# Reshaping a nanobody against a Spo0A domain-containing protein

The starting design was a 116-residue nanobody that sat against a largely helical target, mainly through CDR2 and CDR3. That target was a sporulation initiation factor Spo0A C-terminal domain-containing protein from Bacillota, possibly just one domain of it. All structures and binding effects here were computed, not measured.

Target sequence: MIGFKKRDTKDLLKTIARQHGISVKEVRAQMQKTIDEARSNPDPEKQAEFSRYFGDRTPTPEEFIYVVTKKLKSKV

Starting nanobody: EVQLVESGGGLVQPGRSLTLSCAASGFSITGYAMGWYRQAPGKQRELVAAIIGLLIIYADSVKGRFTISRDNAKNSIYLQMNSLRPEDTALYYCAALSYADLPFYWGQGTQVTVSS

Numbering runs sequentially along each chain. In CDR2, Leu54 lay against target Ile16, His20, Val27 and Gln30, and Ile52 against target Phe64 and Leu72. In CDR3, Tyr99 met target Ala38, Phe64 and Val68, while its neighbours made polar contacts around target Lys46 and Glu49. Framework residues covered the target's C-terminal end. Each step altered the best design so far, the parent sequence.

## Step 1: I52V

Think of I52V as a neutral swap for predicted binding. The shorter CDR2 side chain touched target Val68 instead of Phe64 and Leu72, apparently a fair exchange of hydrophobic contacts. The parent sequence kept isoleucine.

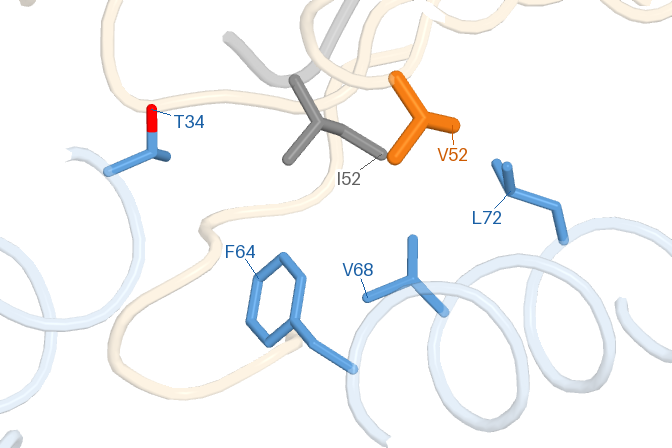
I52V near target Phe64, Val68 and Leu72, with the old side chain gray, the new one orange and target residues blue. These views use one predicted model apiece and draw its polar contacts as dashes; a bond that most other predictions lack is treated as absent in the text.

## Step 2: Y32L/Y99F/A100M

The binder was changed by Y32L/Y99F/A100M, with essentially no net effect on predicted binding. CDR1 position 32 let go of target Lys46, and CDR3 position 100 lost its backbone hydrogen bond to target Tyr53. Binder Phe99 traded target Val68 for Phe50 and Phe54, aromatic packing that may have compensated. None was kept.

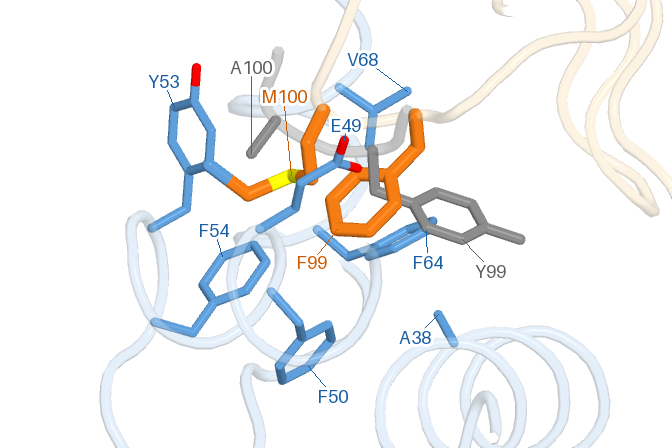
Y99F and A100M near target Phe50, Tyr53 and Phe54.

## Step 3: L54K/S98H/F104Y

The L54K/S98H/F104Y variant, set against the parent sequence, was a weaker predicted binder and was dropped. It could not be placed reliably. Putting charge into the largely hydrophobic site of binder Leu54 is a plausible cause, but the CDR3 residues touching target Glu45, Lys46 and Glu49 changed too.

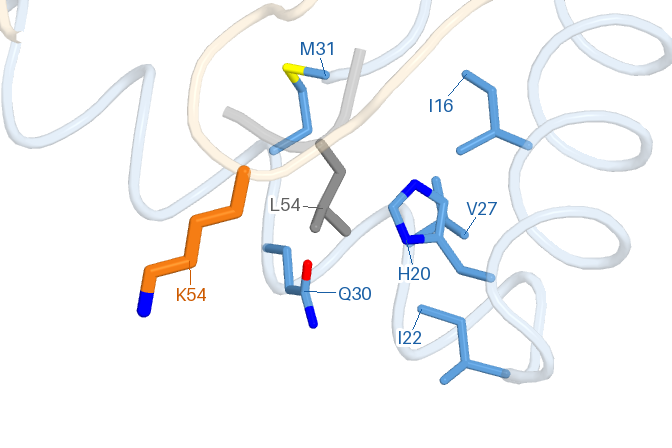
L54K near target Ile16, His20, Val27 and Gln30.

## Step 4: T30V/I57L/Y99K

Carrying T30V/I57L/Y99K, the binder was predicted to bind worse than the parent sequence, which stayed. Its pose was uncertain. Lysine probably suited target Phe64 and Val68 less than the tyrosine ring had, though the two accompanying swaps cannot be excluded.

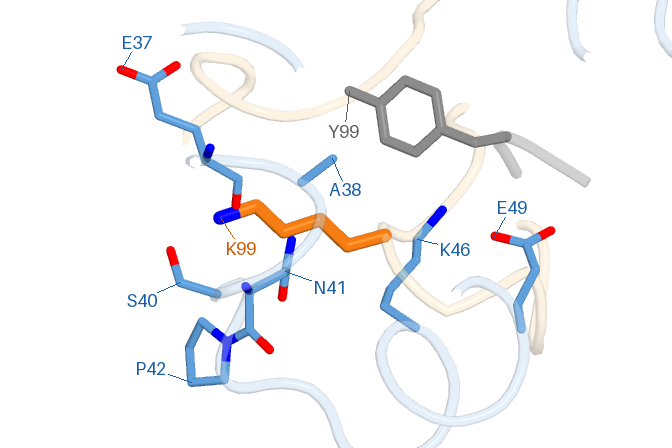
Y99K, laid onto the earlier pose, near target Ala38, Asn41 and Lys46.

## Step 5: G53V/F104T

With G53V/F104T, the direction of predicted binding was sharply upward, and both swaps entered the parent sequence. In CDR2, Gly53 had only grazed target Thr34; valine packed against it and Met31, plausibly filling a gap. CDR3 position 104 left target Glu45 and Lys46 for Lys75. The whole binder shifted, and framework Tyr37 gained a hydrogen bond to the backbone of target Leu72. Neither swap can take sole credit.

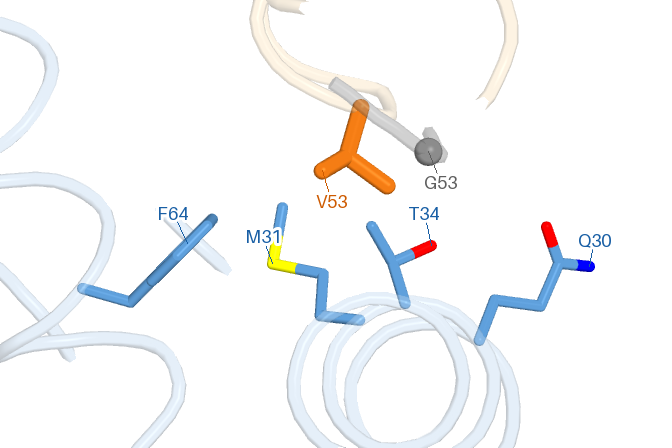
G53V near target Met31 and Thr34.

## Step 6: A50W/L54S

Think of A50W/L54S as a large downgrade to predicted binding. The discarded variant had no trustworthy pose. In CDR2, serine presumably gave up much of Leu54's packing, while tryptophan may have crowded target Leu72, which Ala50 had just brushed.

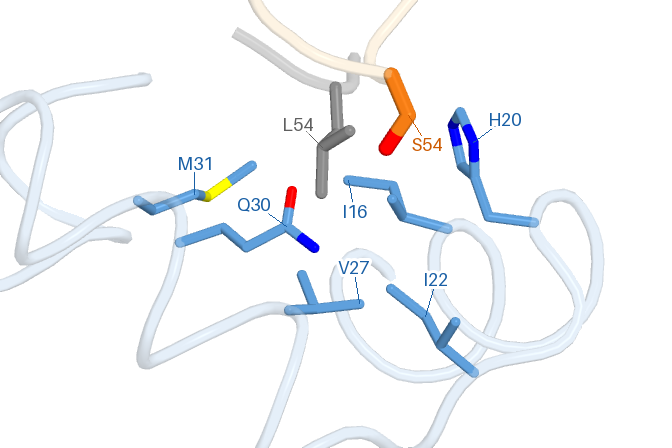
L54S, laid onto the earlier pose, near target Ile16, His20 and Val27.

## Step 7: A50L/L97G/T104N

The binder was changed by A50L/L97G/T104N, and severe impairment of predicted binding followed. No dependable pose emerged, and nothing was kept. Glycine removed the CDR3 side chain resting on target Lys71 and Leu72 and may have loosened the loop, though its share of the loss is unknown.

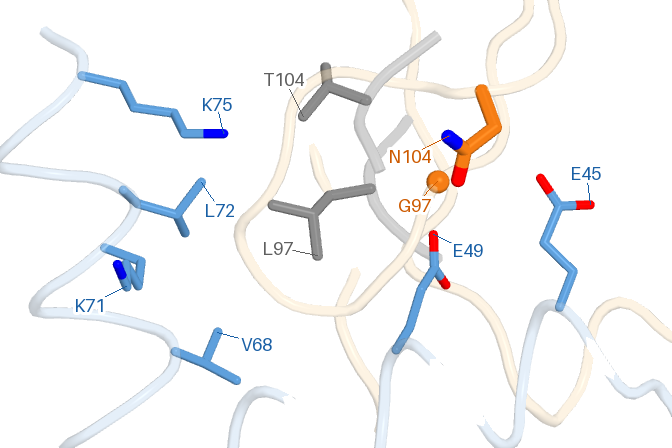
L97G and T104N near target Lys71, Leu72 and Lys75.

## Step 8: A33E/L97V

The A33E/L97V variant was a far weaker predicted binder than the parent sequence and was set aside. Binder Ala33 and Leu97 had both touched target Leu72. The new placement was unresolved, but adding charge beside that leucine while shortening its other partner would plausibly spoil the packing.

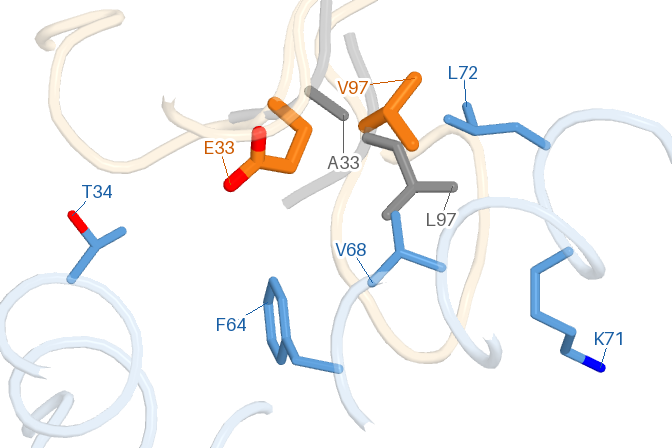
L97V and A33E near target Val68, Lys71 and Leu72.

## Step 9: V53T/L55W/L102N

Carrying V53T/L55W/L102N, the binder was predicted to bind far worse, so the parent sequence stood. Binder Thr53 kept valine's partners, though with a polar hydroxyl, and Trp55 added target Thr15 and Ile65. In CDR3, however, Asn102 lost leucine's packing against target Tyr53, Phe54 and Lys71. Reduced hydrophobic burial at 53 and 102 may have outweighed tryptophan's longer reach.

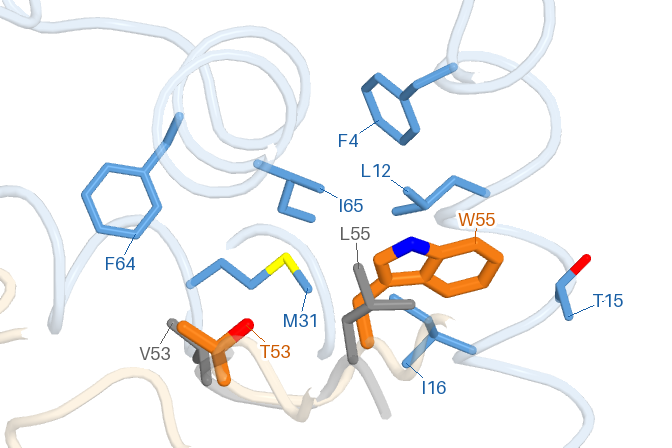
L55W and V53T near target Leu12, Thr15, Ile16 and Met31.

## Step 10: I52L

For I52L, predicted binding went steeply downward, and isoleucine stayed. Binder Ile52 had nestled against target Val68, Thr69 and Leu72; leucine made only glancing contacts. The pose moved, separating binder Val53 from target Met31 and binder Leu97 from target Lys71. Since valine had been tolerated, albeit in an earlier parent sequence, branching at the beta carbon seemed to matter more than volume.

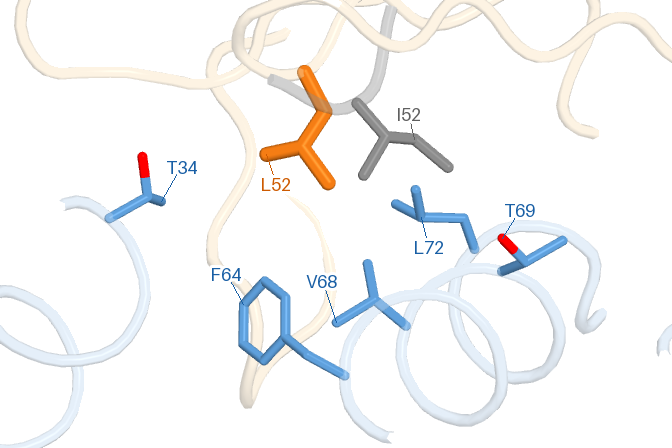
I52L near target Val68, Thr69 and Leu72.

## Step 11: V53F/T104Q

Think of V53F/T104Q as a major downgrade to modelled binding. Neither swap was retained, and the geometry was too uncertain to read. The space beside target Met31 and Thr34 may have been too tight for a phenyl ring, although the glutamine in CDR3 could also have contributed.

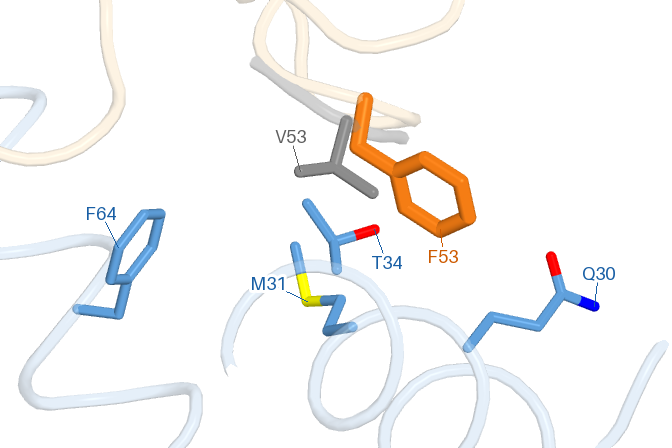
V53F near target Met31, Thr34 and Phe64.

## Step 12: Y99V/L102K

The binder was changed by Y99V/L102K, which greatly impaired predicted binding and was rejected. These CDR3 positions had covered target Tyr53, Phe54, Phe64 and Val68. Lacking a reliable pose, I can only infer that valine covered too little, or that lysine sat poorly among aromatics beside target Lys71.

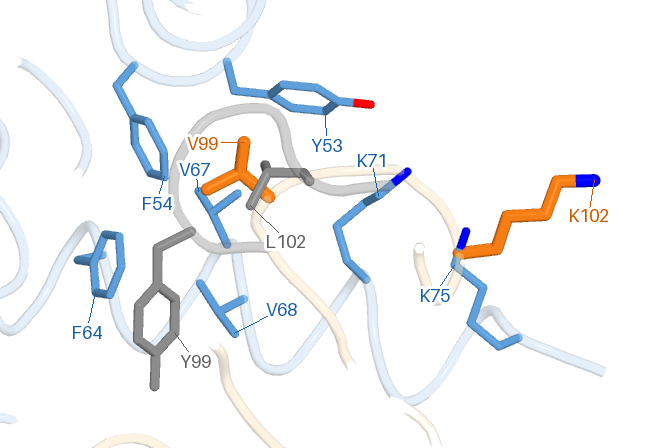
Y99V and L102K, laid onto the earlier pose, near target Phe54, Phe64 and Lys71.

## Step 13: Y99I/A100D/D101W

The Y99I/A100D/D101W variant was a much weaker predicted binder than the parent sequence and went no further. It removed both the ring of binder Tyr99 and the carboxylate that paired Asp101 with target Lys46. Either loss could have mattered, but no convincing placement was found.

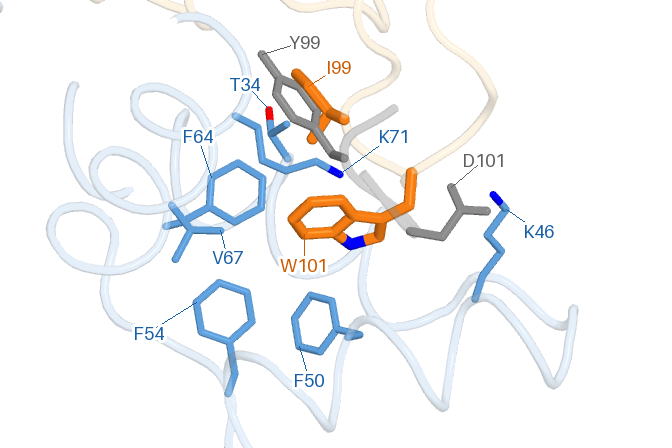
D101W and Y99I near target Lys46, Phe50 and Phe64.

## Step 14: I57W

Carrying I57W, the binder was expected to bind far worse, and the swap was dropped. CDR2 Ile57 had skimmed target Thr69, whereas tryptophan leaned on Lys73. Elsewhere, binder Leu102 lost target Phe54. These modest changes do not readily explain so large a fall.

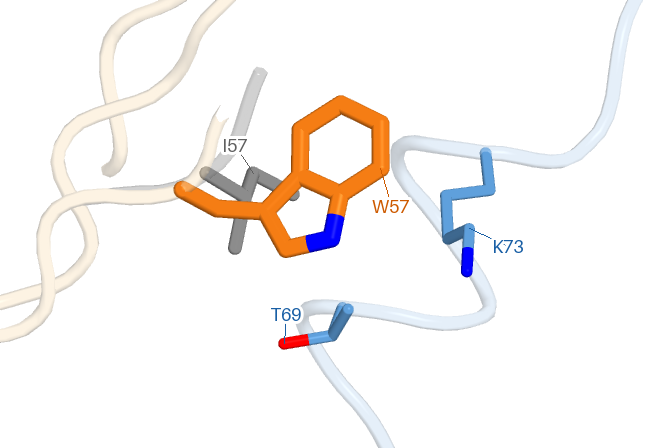
I57W near target Thr69 and Lys73.

## Step 15: S98D

With S98D, predicted binding moved upward, and the swap joined the parent sequence. CDR3 Ser98 by then had no lasting partner; aspartate formed a salt bridge with target Lys46, the likely source of the gain. Framework Tyr37 and Trp106 also picked up packing against target Leu72 and Val76, respectively.

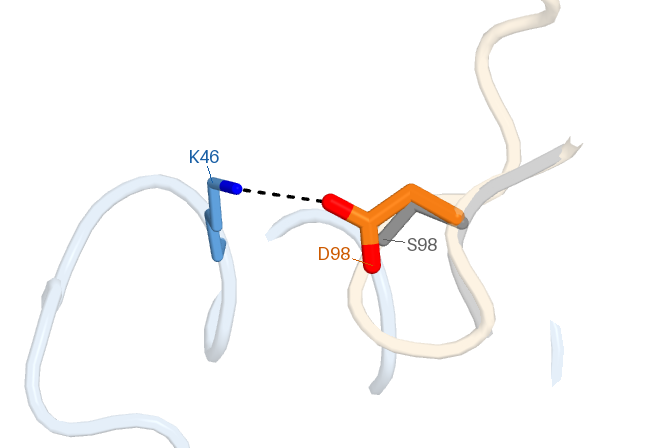
S98D near target Lys46.

## Step 16: I29M/T30S/T104F

Think of I29M/T30S/T104F as an upgrade to predicted binding, with all three swaps carried forward. In CDR1, Met29 made no steady contact and Ser30 only brushed target Thr34. Binder Thr104 had lost its hold by this point, whereas phenylalanine packed against target Lys71, Leu72 and Val76, different partners from those it had at the start. That burial could explain the gain, though the swap was not tested alone.

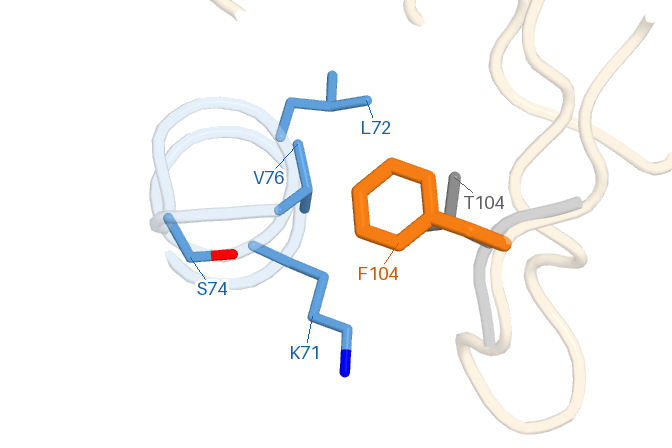
T104F near target Lys71, Leu72 and Val76.

## Step 17: V53W/L54I/Y99R

The binder was changed by V53W/L54I/Y99R, and heavy impairment of predicted binding followed, leaving the parent sequence in place. The pose was indeterminate. Bulk beside target Met31, altered branching beside Ile16 and charge beside Phe64 are all possible causes.

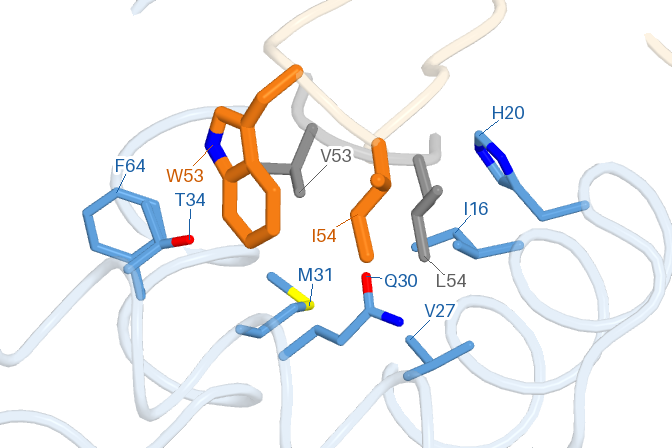
L54I and V53W near target Ile16, His20, Met31 and Thr34.

## What the predictions favor

The best design carried I29M/T30S/G53V/S98D, with position 104 back at phenylalanine. It had a confidently modelled interface and was predicted to bind far better than the start.

Final nanobody: EVQLVESGGGLVQPGRSLTLSCAASGFSMSGYAMGWYRQAPGKQRELVAAIIVLLIIYADSVKGRFTISRDNAKNSIYLQMNSLRPEDTALYYCAALDYADLPFYWGQGTQVTVSS

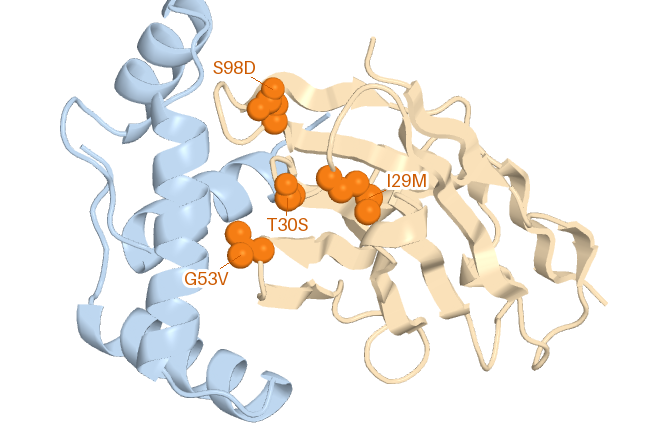
The final complex, target pale blue and binder pale orange, with side chains differing from the start as orange spheres.

In CDR2, the predictions favor closely fitted aliphatic side chains: beta-branched Ile52 against target Val68, Thr69 and Leu72, compact Val53 against Met31 and Thr34, and Leu54 and Leu55 around target Ile16.

In CDR3, they favor an aromatic at 99 against target Phe64, leucine at 102 against target Tyr53 and Phe54, and aspartates at 98 and 101 near target Lys46. Binder Leu97 and Phe104 join Ala33, Tyr37 and Leu47 in surrounding target Leu72.

They disfavor leucine at binder position 52 and tryptophan at 57, each tested alone. More tentatively, because those swaps came in groups, they argue against large rings at 53, shorter side chains at 97, and charged or small polar residues at 33, 54, 99 and 102.